Student: The target is a PAAR domain-containing protein from Burkholderiaceae: MKKAPIRYNDFSTHNGQDTGRVVTASSTLIIDNLAAALDGDFVDCPKHGRVQLVGGNDGYVENGRYLIVHRCKTTCGAEVLASTDEFEI

The starting minibinder is: GKSVEAEMEEYADELIEKAKTASPEERKIIEAKLKSFDSKYRERGSGSLIAQIFFKARLRINEIWREQQ

In silico complex, binder last:
């Protein structure tokens, strides 16, 4: 089951509260002019400050960093939500 | 060439084929070409199609280089 990549400026959330934004997106995968995020990219959480994206799709790796997809977590426990249509191969 | 789609697929296939026998220096060249893939086709092709072809090529190249480690 495939999930959509997370991109620059996508939302993070703590169960619908404390909405933050993806602020770095290090992937060379560009989707509609926005770079996708990789493991270790940053989210600015209004409650917890600058935190990192964790995990991702282990089938897509750039320099040892996995692609972050819909509902991946941050180090502060927030969940990131994709804004793209489902991305299929 | 023919269509932009066919041109993109041929270019991606070329990068994949070169990746199979790439030296460390050639890997850097392939990486640079992948980094510029979107900008190369952005004005001529669909953003969604460019991303899909890039994604598949990156996955294939990742598999190739992972198996060589």
């Amino acid at each position: 089951m495939k999930k959509a990549p997370i991109r620059y400026n996508d939302f993070s959330t703590h169960n619908g509260q404390d909405t933050g934004r993806v602020v770095t997106a290090s992937s060379t995968l560009i989707i509609d002019n926005l770079a996708a995020a990789l493991d270790g990219d940053f989210v600015d959480c209004p409650k917890h400050g600058r935190v990192q994206l964790v995990g991702g799709n282990d089938g897509y790796v750039e320099n040892g960093r996995y692609l972050i997809v819909h509902r991946c977590k941050t180090t502060c426990g927030a969940e990131v939500l994709a804004s793209t249509d489902e991305f299929e191969i | 060439g023919k269509s932009v789609e066919a041109e993109m697929e041929e270019y991606a296939d070329e990068l994949i084929e070169k990746a199979k026998t790439a030296s460390p220096e050639e890997r850097k060249i392939i990486e640079a070409k992948l980094k510029s893939f979107d900008s190369k086709y952005r004005e001529r092709g669909s953003g969604s199609l460019i991303a899909q072809i890039f994604f598949k090529a990156r996955l294939r190249i990742n598999e190739i280089w992972r198996e060589q480690q």

Tutor: All structures and outcomes here come from computation, not from experiment.

Student: The first variant is A51->V. In the binder's helix 3, A51 rests against the target's I31 and F87. Is binding impaired?

Tutor: Yes, it's predicted to be severely impaired. No reliable bound arrangement emerges, so I can only infer that branched valine needs more room than this spot offers. The starting design remains the parent, the best so far, on which the next variant is built.

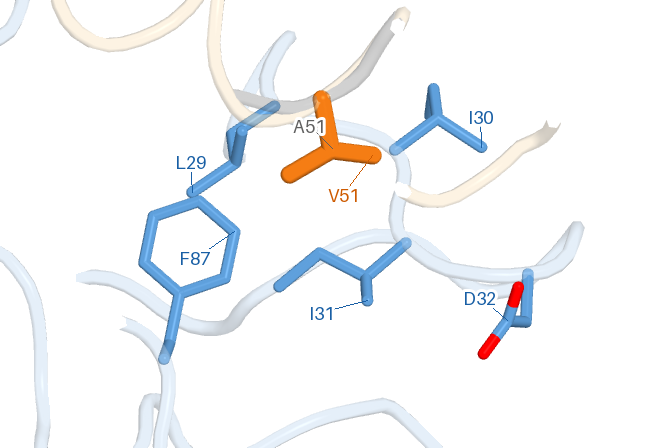
A51->V overlaid on the parent's pose, with the old side chain gray, the new one orange, and target residues including I31 and F87 blue. Only one of the repeated predictions is pictured each time, with dashes for its possible hydrogen bonds; the description keeps to bonds found in a majority of the models.

Student: Next come K56->A and R58->H together, both in helix 3. K56 has no steady target contact, while R58 hydrogen-bonds to the target's T28 and lies against Y60 and E62. Tell me plainly whether the pair helps or harms.

Tutor: It harms predicted binding greatly, leaving the binder's placement uncertain. Histidine may lack arginine's reach and charge, but this variant can't separate the two replacements.

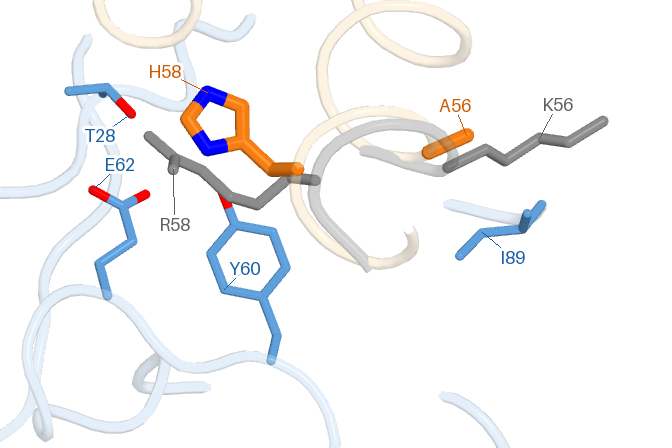
K56->A and R58->H on the parent's pose, with target residues T28, Y60, E62 and I89.

Student: What about K56->M alone, at that position without a steady partner? Is it worth synthesizing for tighter binding?

Tutor: No, it's expected to bind far worse, and no convincing complex forms. The contacts don't explain why.

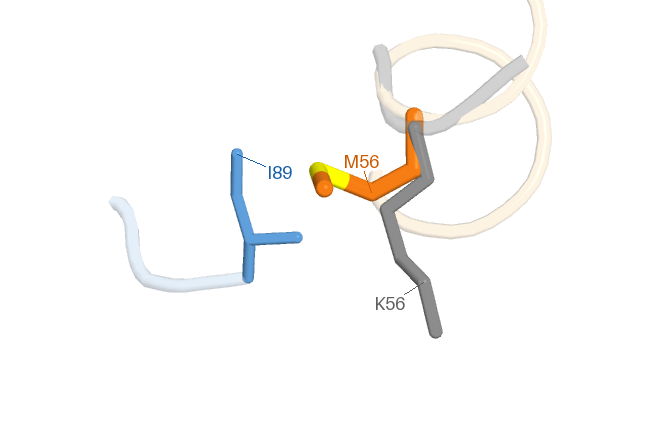
K56->M on the parent's pose, with the target's I89.

Student: Could you tell me how binding shifts, if at all, when the same lysine becomes aromatic, with K56->Y?

Tutor: Predicted binding shifts sharply downward, again without a dependable pose. Every replacement of K56 so far removes a positive charge, so longer-range attraction to this acidic target surface may matter.

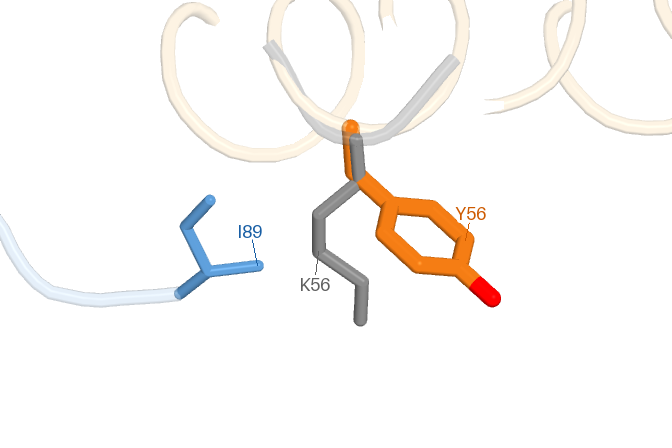
K56->Y on the parent's pose, with the target's I89.

Student: Q52, also in helix 3, leans on the target's F87. Is binding impaired by Q52->K?

Tutor: Not at all; it's predicted to improve, and this becomes the parent. K52 only grazes F87, but other contacts change. The binder's F54 meets the target's Y60, N62 settles against V61, and R66 hydrogen-bonds to the backbone of D58. Meanwhile A51 loses I31, and R58 loses its bond to T28. The added positive charge may suit the target's nearby acidic residues, though K52 forms no salt bridge.

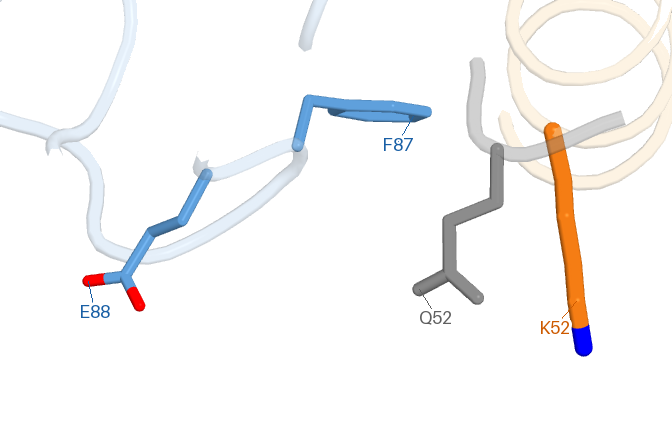
Q52->K with the target's F87 and E88.

Student: The binder's A51 now touches only F87. Does A51->R help or harm?

Tutor: It harms badly in the prediction, with no clear docking position. As with valine, crowding seems likely, and positive charge apparently doesn't make up for it.

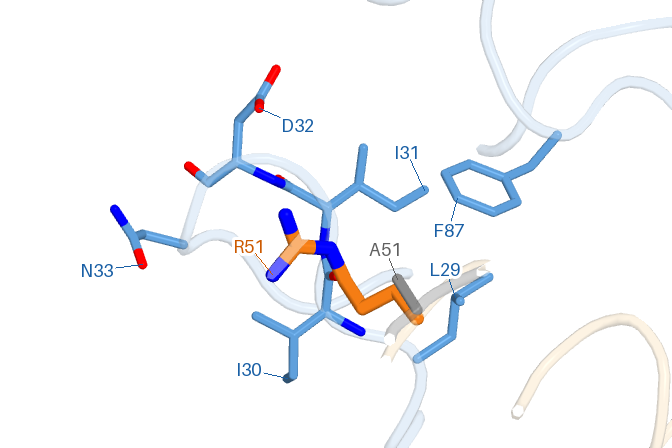
A51->R on the parent's pose, with target residues including I31, D32 and F87.

Student: Over in helix 2, K35 lies against the target's T28. Is K35->N worth synthesizing?

Tutor: Yes, likely so: predicted binding is far better, and we carry it forward. N35 trades the T28 contact for a hydrogen bond to the target's N63, and the binder's E31 gains one to that residue's backbone. The shorter polar side chain may let helix 2 fasten onto this loop.

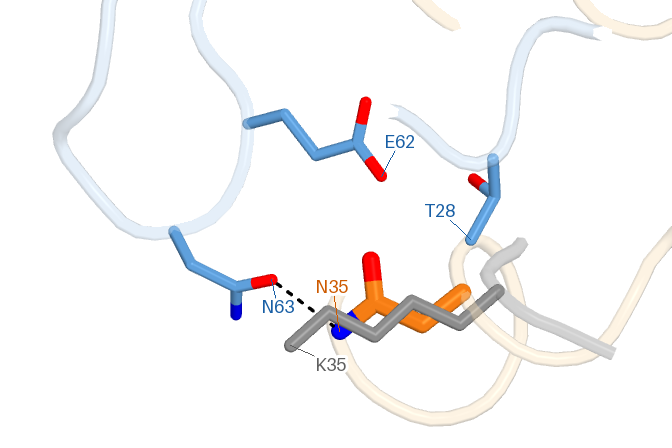
K35->N with the target's T28, E62 and N63.

Student: A51 still touches the target's F87, and R66, late in helix 3, now just brushes D58 and G59. How does binding shift with A51->M plus R66->S?

Tutor: Steeply downward, by prediction, and the complex is poorly defined. That fits the idea of limited room at position 51, but losing the arginine could also contribute.

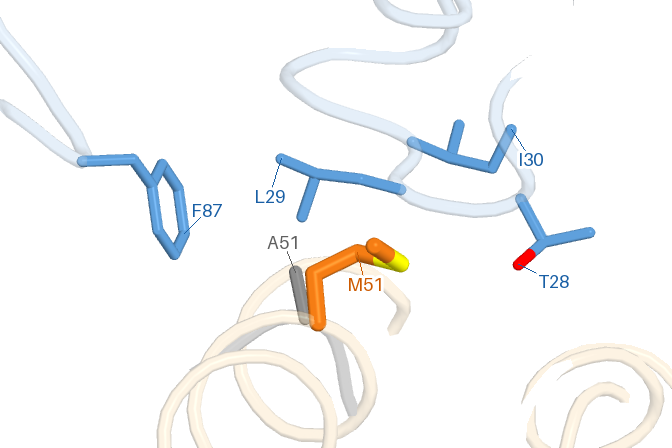
A51->M on the parent's pose, with target residues T28, L29, I30 and F87.

Student: The parent's N35 hydrogen-bonds to the target's N63. Does N35->D impair binding?

Tutor: No, predicted binding is about the same. Aspartate is similar in size and keeps the bond to N63, which may be why it's tolerated despite sitting near the like charge of the target's E62. The parent keeps N35.

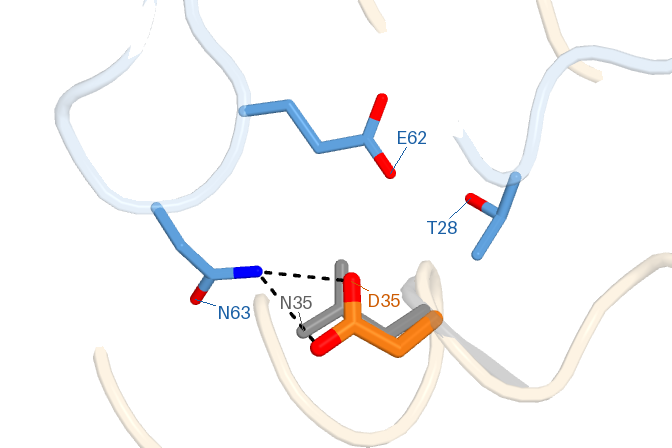
N35->D with the target's T28, E62 and N63.

Student: The binder's R58 now lies along Y60 and E62, hydrogen-bonds to the backbone of V61, and forms a salt bridge with E62. Plainly, does R58->E help or harm?

Tutor: It harms modelled binding severely, and no trustworthy pose remains. Reversing the charge probably turns attraction to E62 into repulsion.

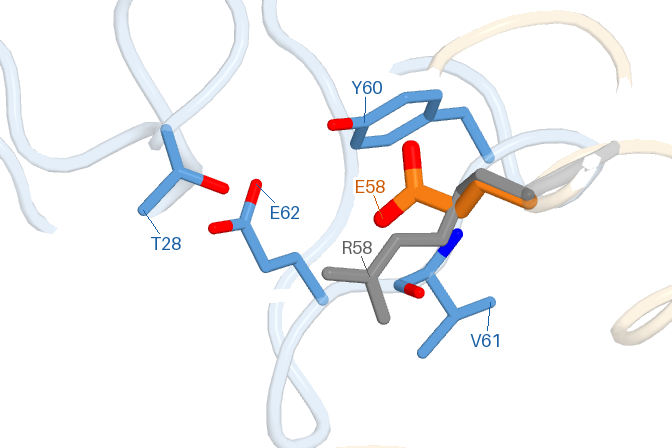
R58->E on the parent's pose, with target residues T28, Y60, V61 and E62.

Student: In helix 3, K52 rests on the target's F87, and F54 covers T28, L29 and Y60. Is a variant with K52->Q and F54->Y worth making?

Tutor: No, it's expected to bind much worse, and its placement is unresolved. Restoring glutamine undoes an earlier gain, and tyrosine's hydroxyl may fit poorly, but neither effect is isolated here.

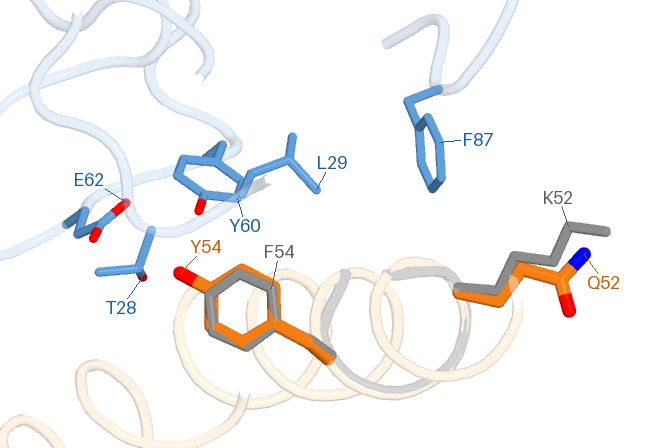
K52->Q and F54->Y on the parent's pose, with target residues including L29, Y60 and F87.

Student: The neighboring F55 sits among the target's L29, Y60 and F87. Can you tell me how binding shifts with F55->Y?

Tutor: The computed shift is far downward. Y55 keeps those contacts and even adds hydrogen bonds to the backbones of F87 and E88. However, the binder's F54 loses Y60, and R58 loses its salt bridge with E62. Accommodating the hydroxyl may displace the helix, and stripping water from it may cost more than the new bonds repay.

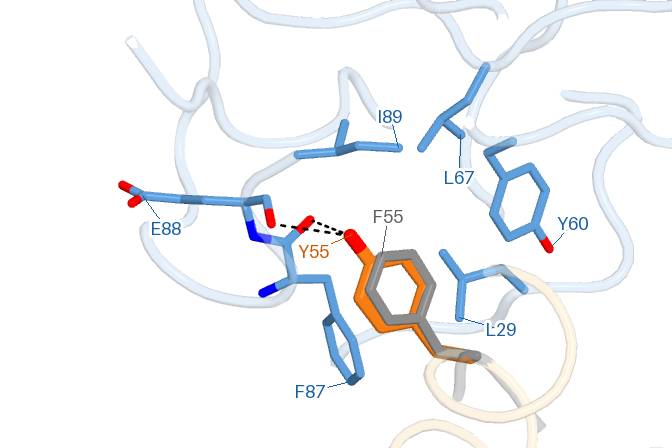
F55->Y with target residues including L29, Y60, F87 and E88.

Student: Back to R58, with its packing on Y60, backbone bond to V61 and salt bridge to E62. Is binding impaired by R58->L?

Tutor: Yes, heavily, in the prediction, and the binder finds no definite position. Leucine offers hydrophobic surface but neither polar interaction. Together with the histidine and glutamate variants, this suggests the site needs arginine's length and charged tip.

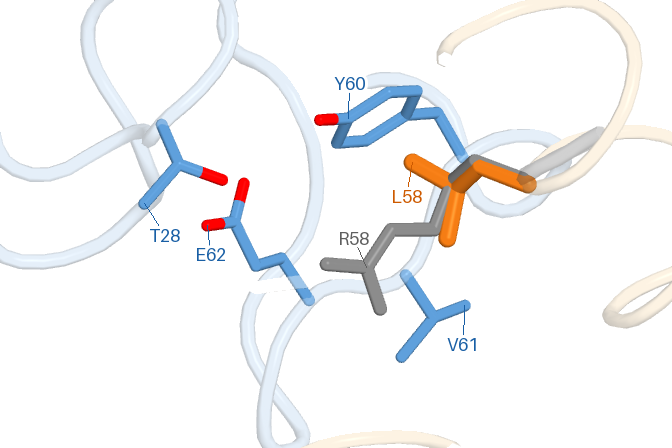
R58->L on the parent's pose, with target residues T28, Y60, V61 and E62.

Student: K52 contacts the target's F87. Farther along helix 3, N62 touches V61 and hydrogen-bonds to the backbones of G59 and V61. Do K52->W and N62->V together help or harm?

Tutor: They're predicted to do great harm, with no credible complex to inspect. Valine's side chain can't make those hydrogen bonds, while tryptophan adds bulk and removes a charge. Either or both could be responsible.

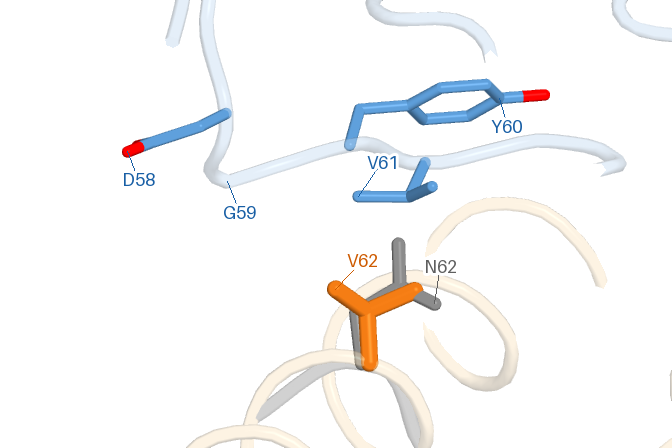
N62->V on the parent's pose, with target residues D58, G59, Y60 and V61.

Student: F54->R replaces the ring lying against the target's T28, L29 and Y60. Is that worth synthesizing for tighter binding?

Tutor: No, predicted binding is far weaker. R54 touches T28 and hydrogen-bonds to its backbone, but gives up L29 and Y60. The binder's F55 gains I89, and R58 gains a hydrogen bond to Y60 while losing its salt bridge with E62. A flexible, charged chain is probably a poor substitute for a ring on this largely hydrophobic patch.

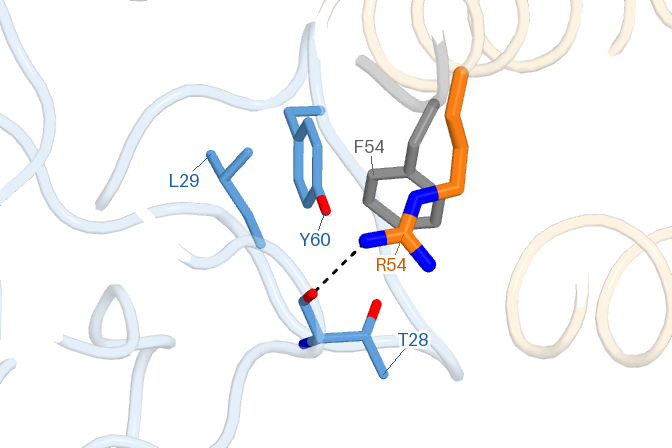
F54->R with the target's T28, L29 and Y60.

Student: Now take S48->K with F54->H. S48, in helix 3, has no lasting target contact, and F54 has those same partners. How does binding shift?

Tutor: Upward, by prediction, and both replacements enter the parent. K48 forms salt bridges with the target's D32 and E86, while H54 keeps T28 and L29 but not Y60. The binder's D38 picks up I30, and R58 hydrogen-bonds to Y60. Lost are R58's salt bridge with E62 and N62's bond to G59. The new charge pairs plausibly drive the gain while histidine preserves some ring packing, but neither replacement appears alone.

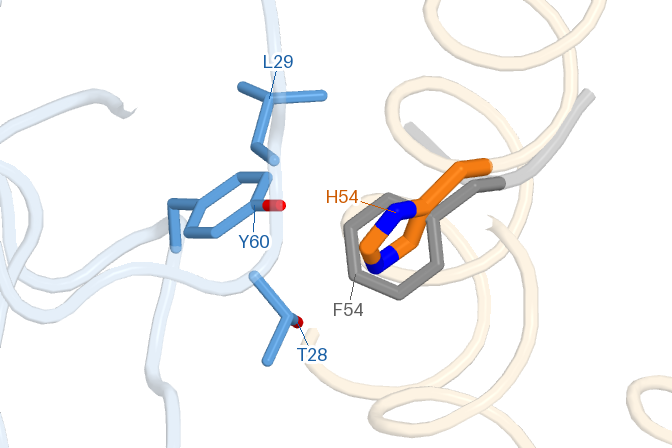
F54->H with the target's T28, L29 and Y60.

Student: In helix 2, E31 hydrogen-bonds to the backbone of the target's N63. Is binding impaired by E31->R?

Tutor: Yes, it's predicted to be impaired. R31 finds no steady partner, and the binder's D38 loses I30. The binder's N62 exchanges its backbone bond to V61 for bonds to D58 and G59, also resting on G59. Losing the hold on N63 may loosen helix 2, so the parent keeps E31.

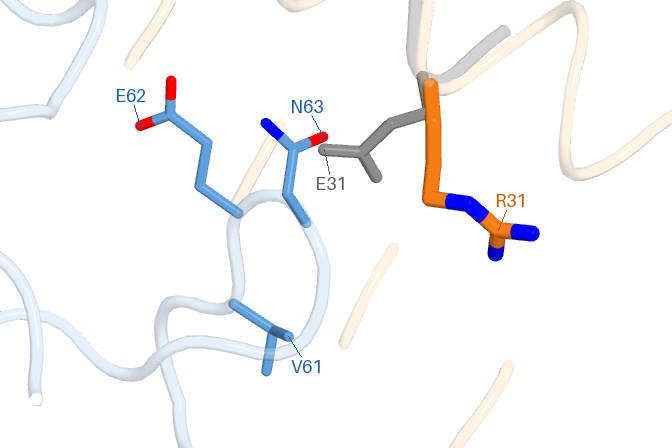
E31->R with the target's V61, E62 and N63.

Student: Which design comes out best overall?

Tutor: The one carrying K35->N, S48->K, Q52->K and F54->H. It has a confidently modelled interface and is predicted to bind far better than the start. Its sequence is: GKSVEAEMEEYADELIEKAKTASPEERKIIEAKLNSFDSKYRERGSGKLIAKIHFKARLRINEIWREQQ

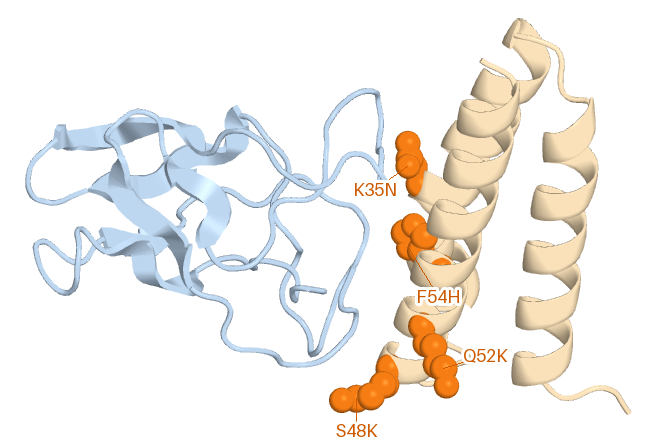
The whole final complex, with the target pale blue, the binder pale orange, and side chains that differ from the start as orange spheres.

Student: So what does this target want from a binder?

Tutor: The predictions favor a helix laid across the hydrophobic residues of the target's loops. F55 sits centrally against L29, Y60 and F87, with L59 against Y60 and I89. Beside them, position 51 favors a small alanine, and position 54 a ring over T28 and L29, either phenylalanine or, at least alongside K48, histidine.

Around that core, they favor positive charge: K48 reaching the target's D32 and E86, K52 beside F87, R58 along Y60 and E62, and K56 despite its lack of steady contact. Polar side chains hold the edges, with the binder's N62 and R66 bonding to target backbone, and E31 and an asparagine or aspartate at 35 bonding to N63.

They argue against enlarging A51, replacing K56 or R58, adding a hydroxyl to F55, or putting arginine at 31 or 54. An extra charge or hydrogen bond appears to help only where it fits with the surrounding packing.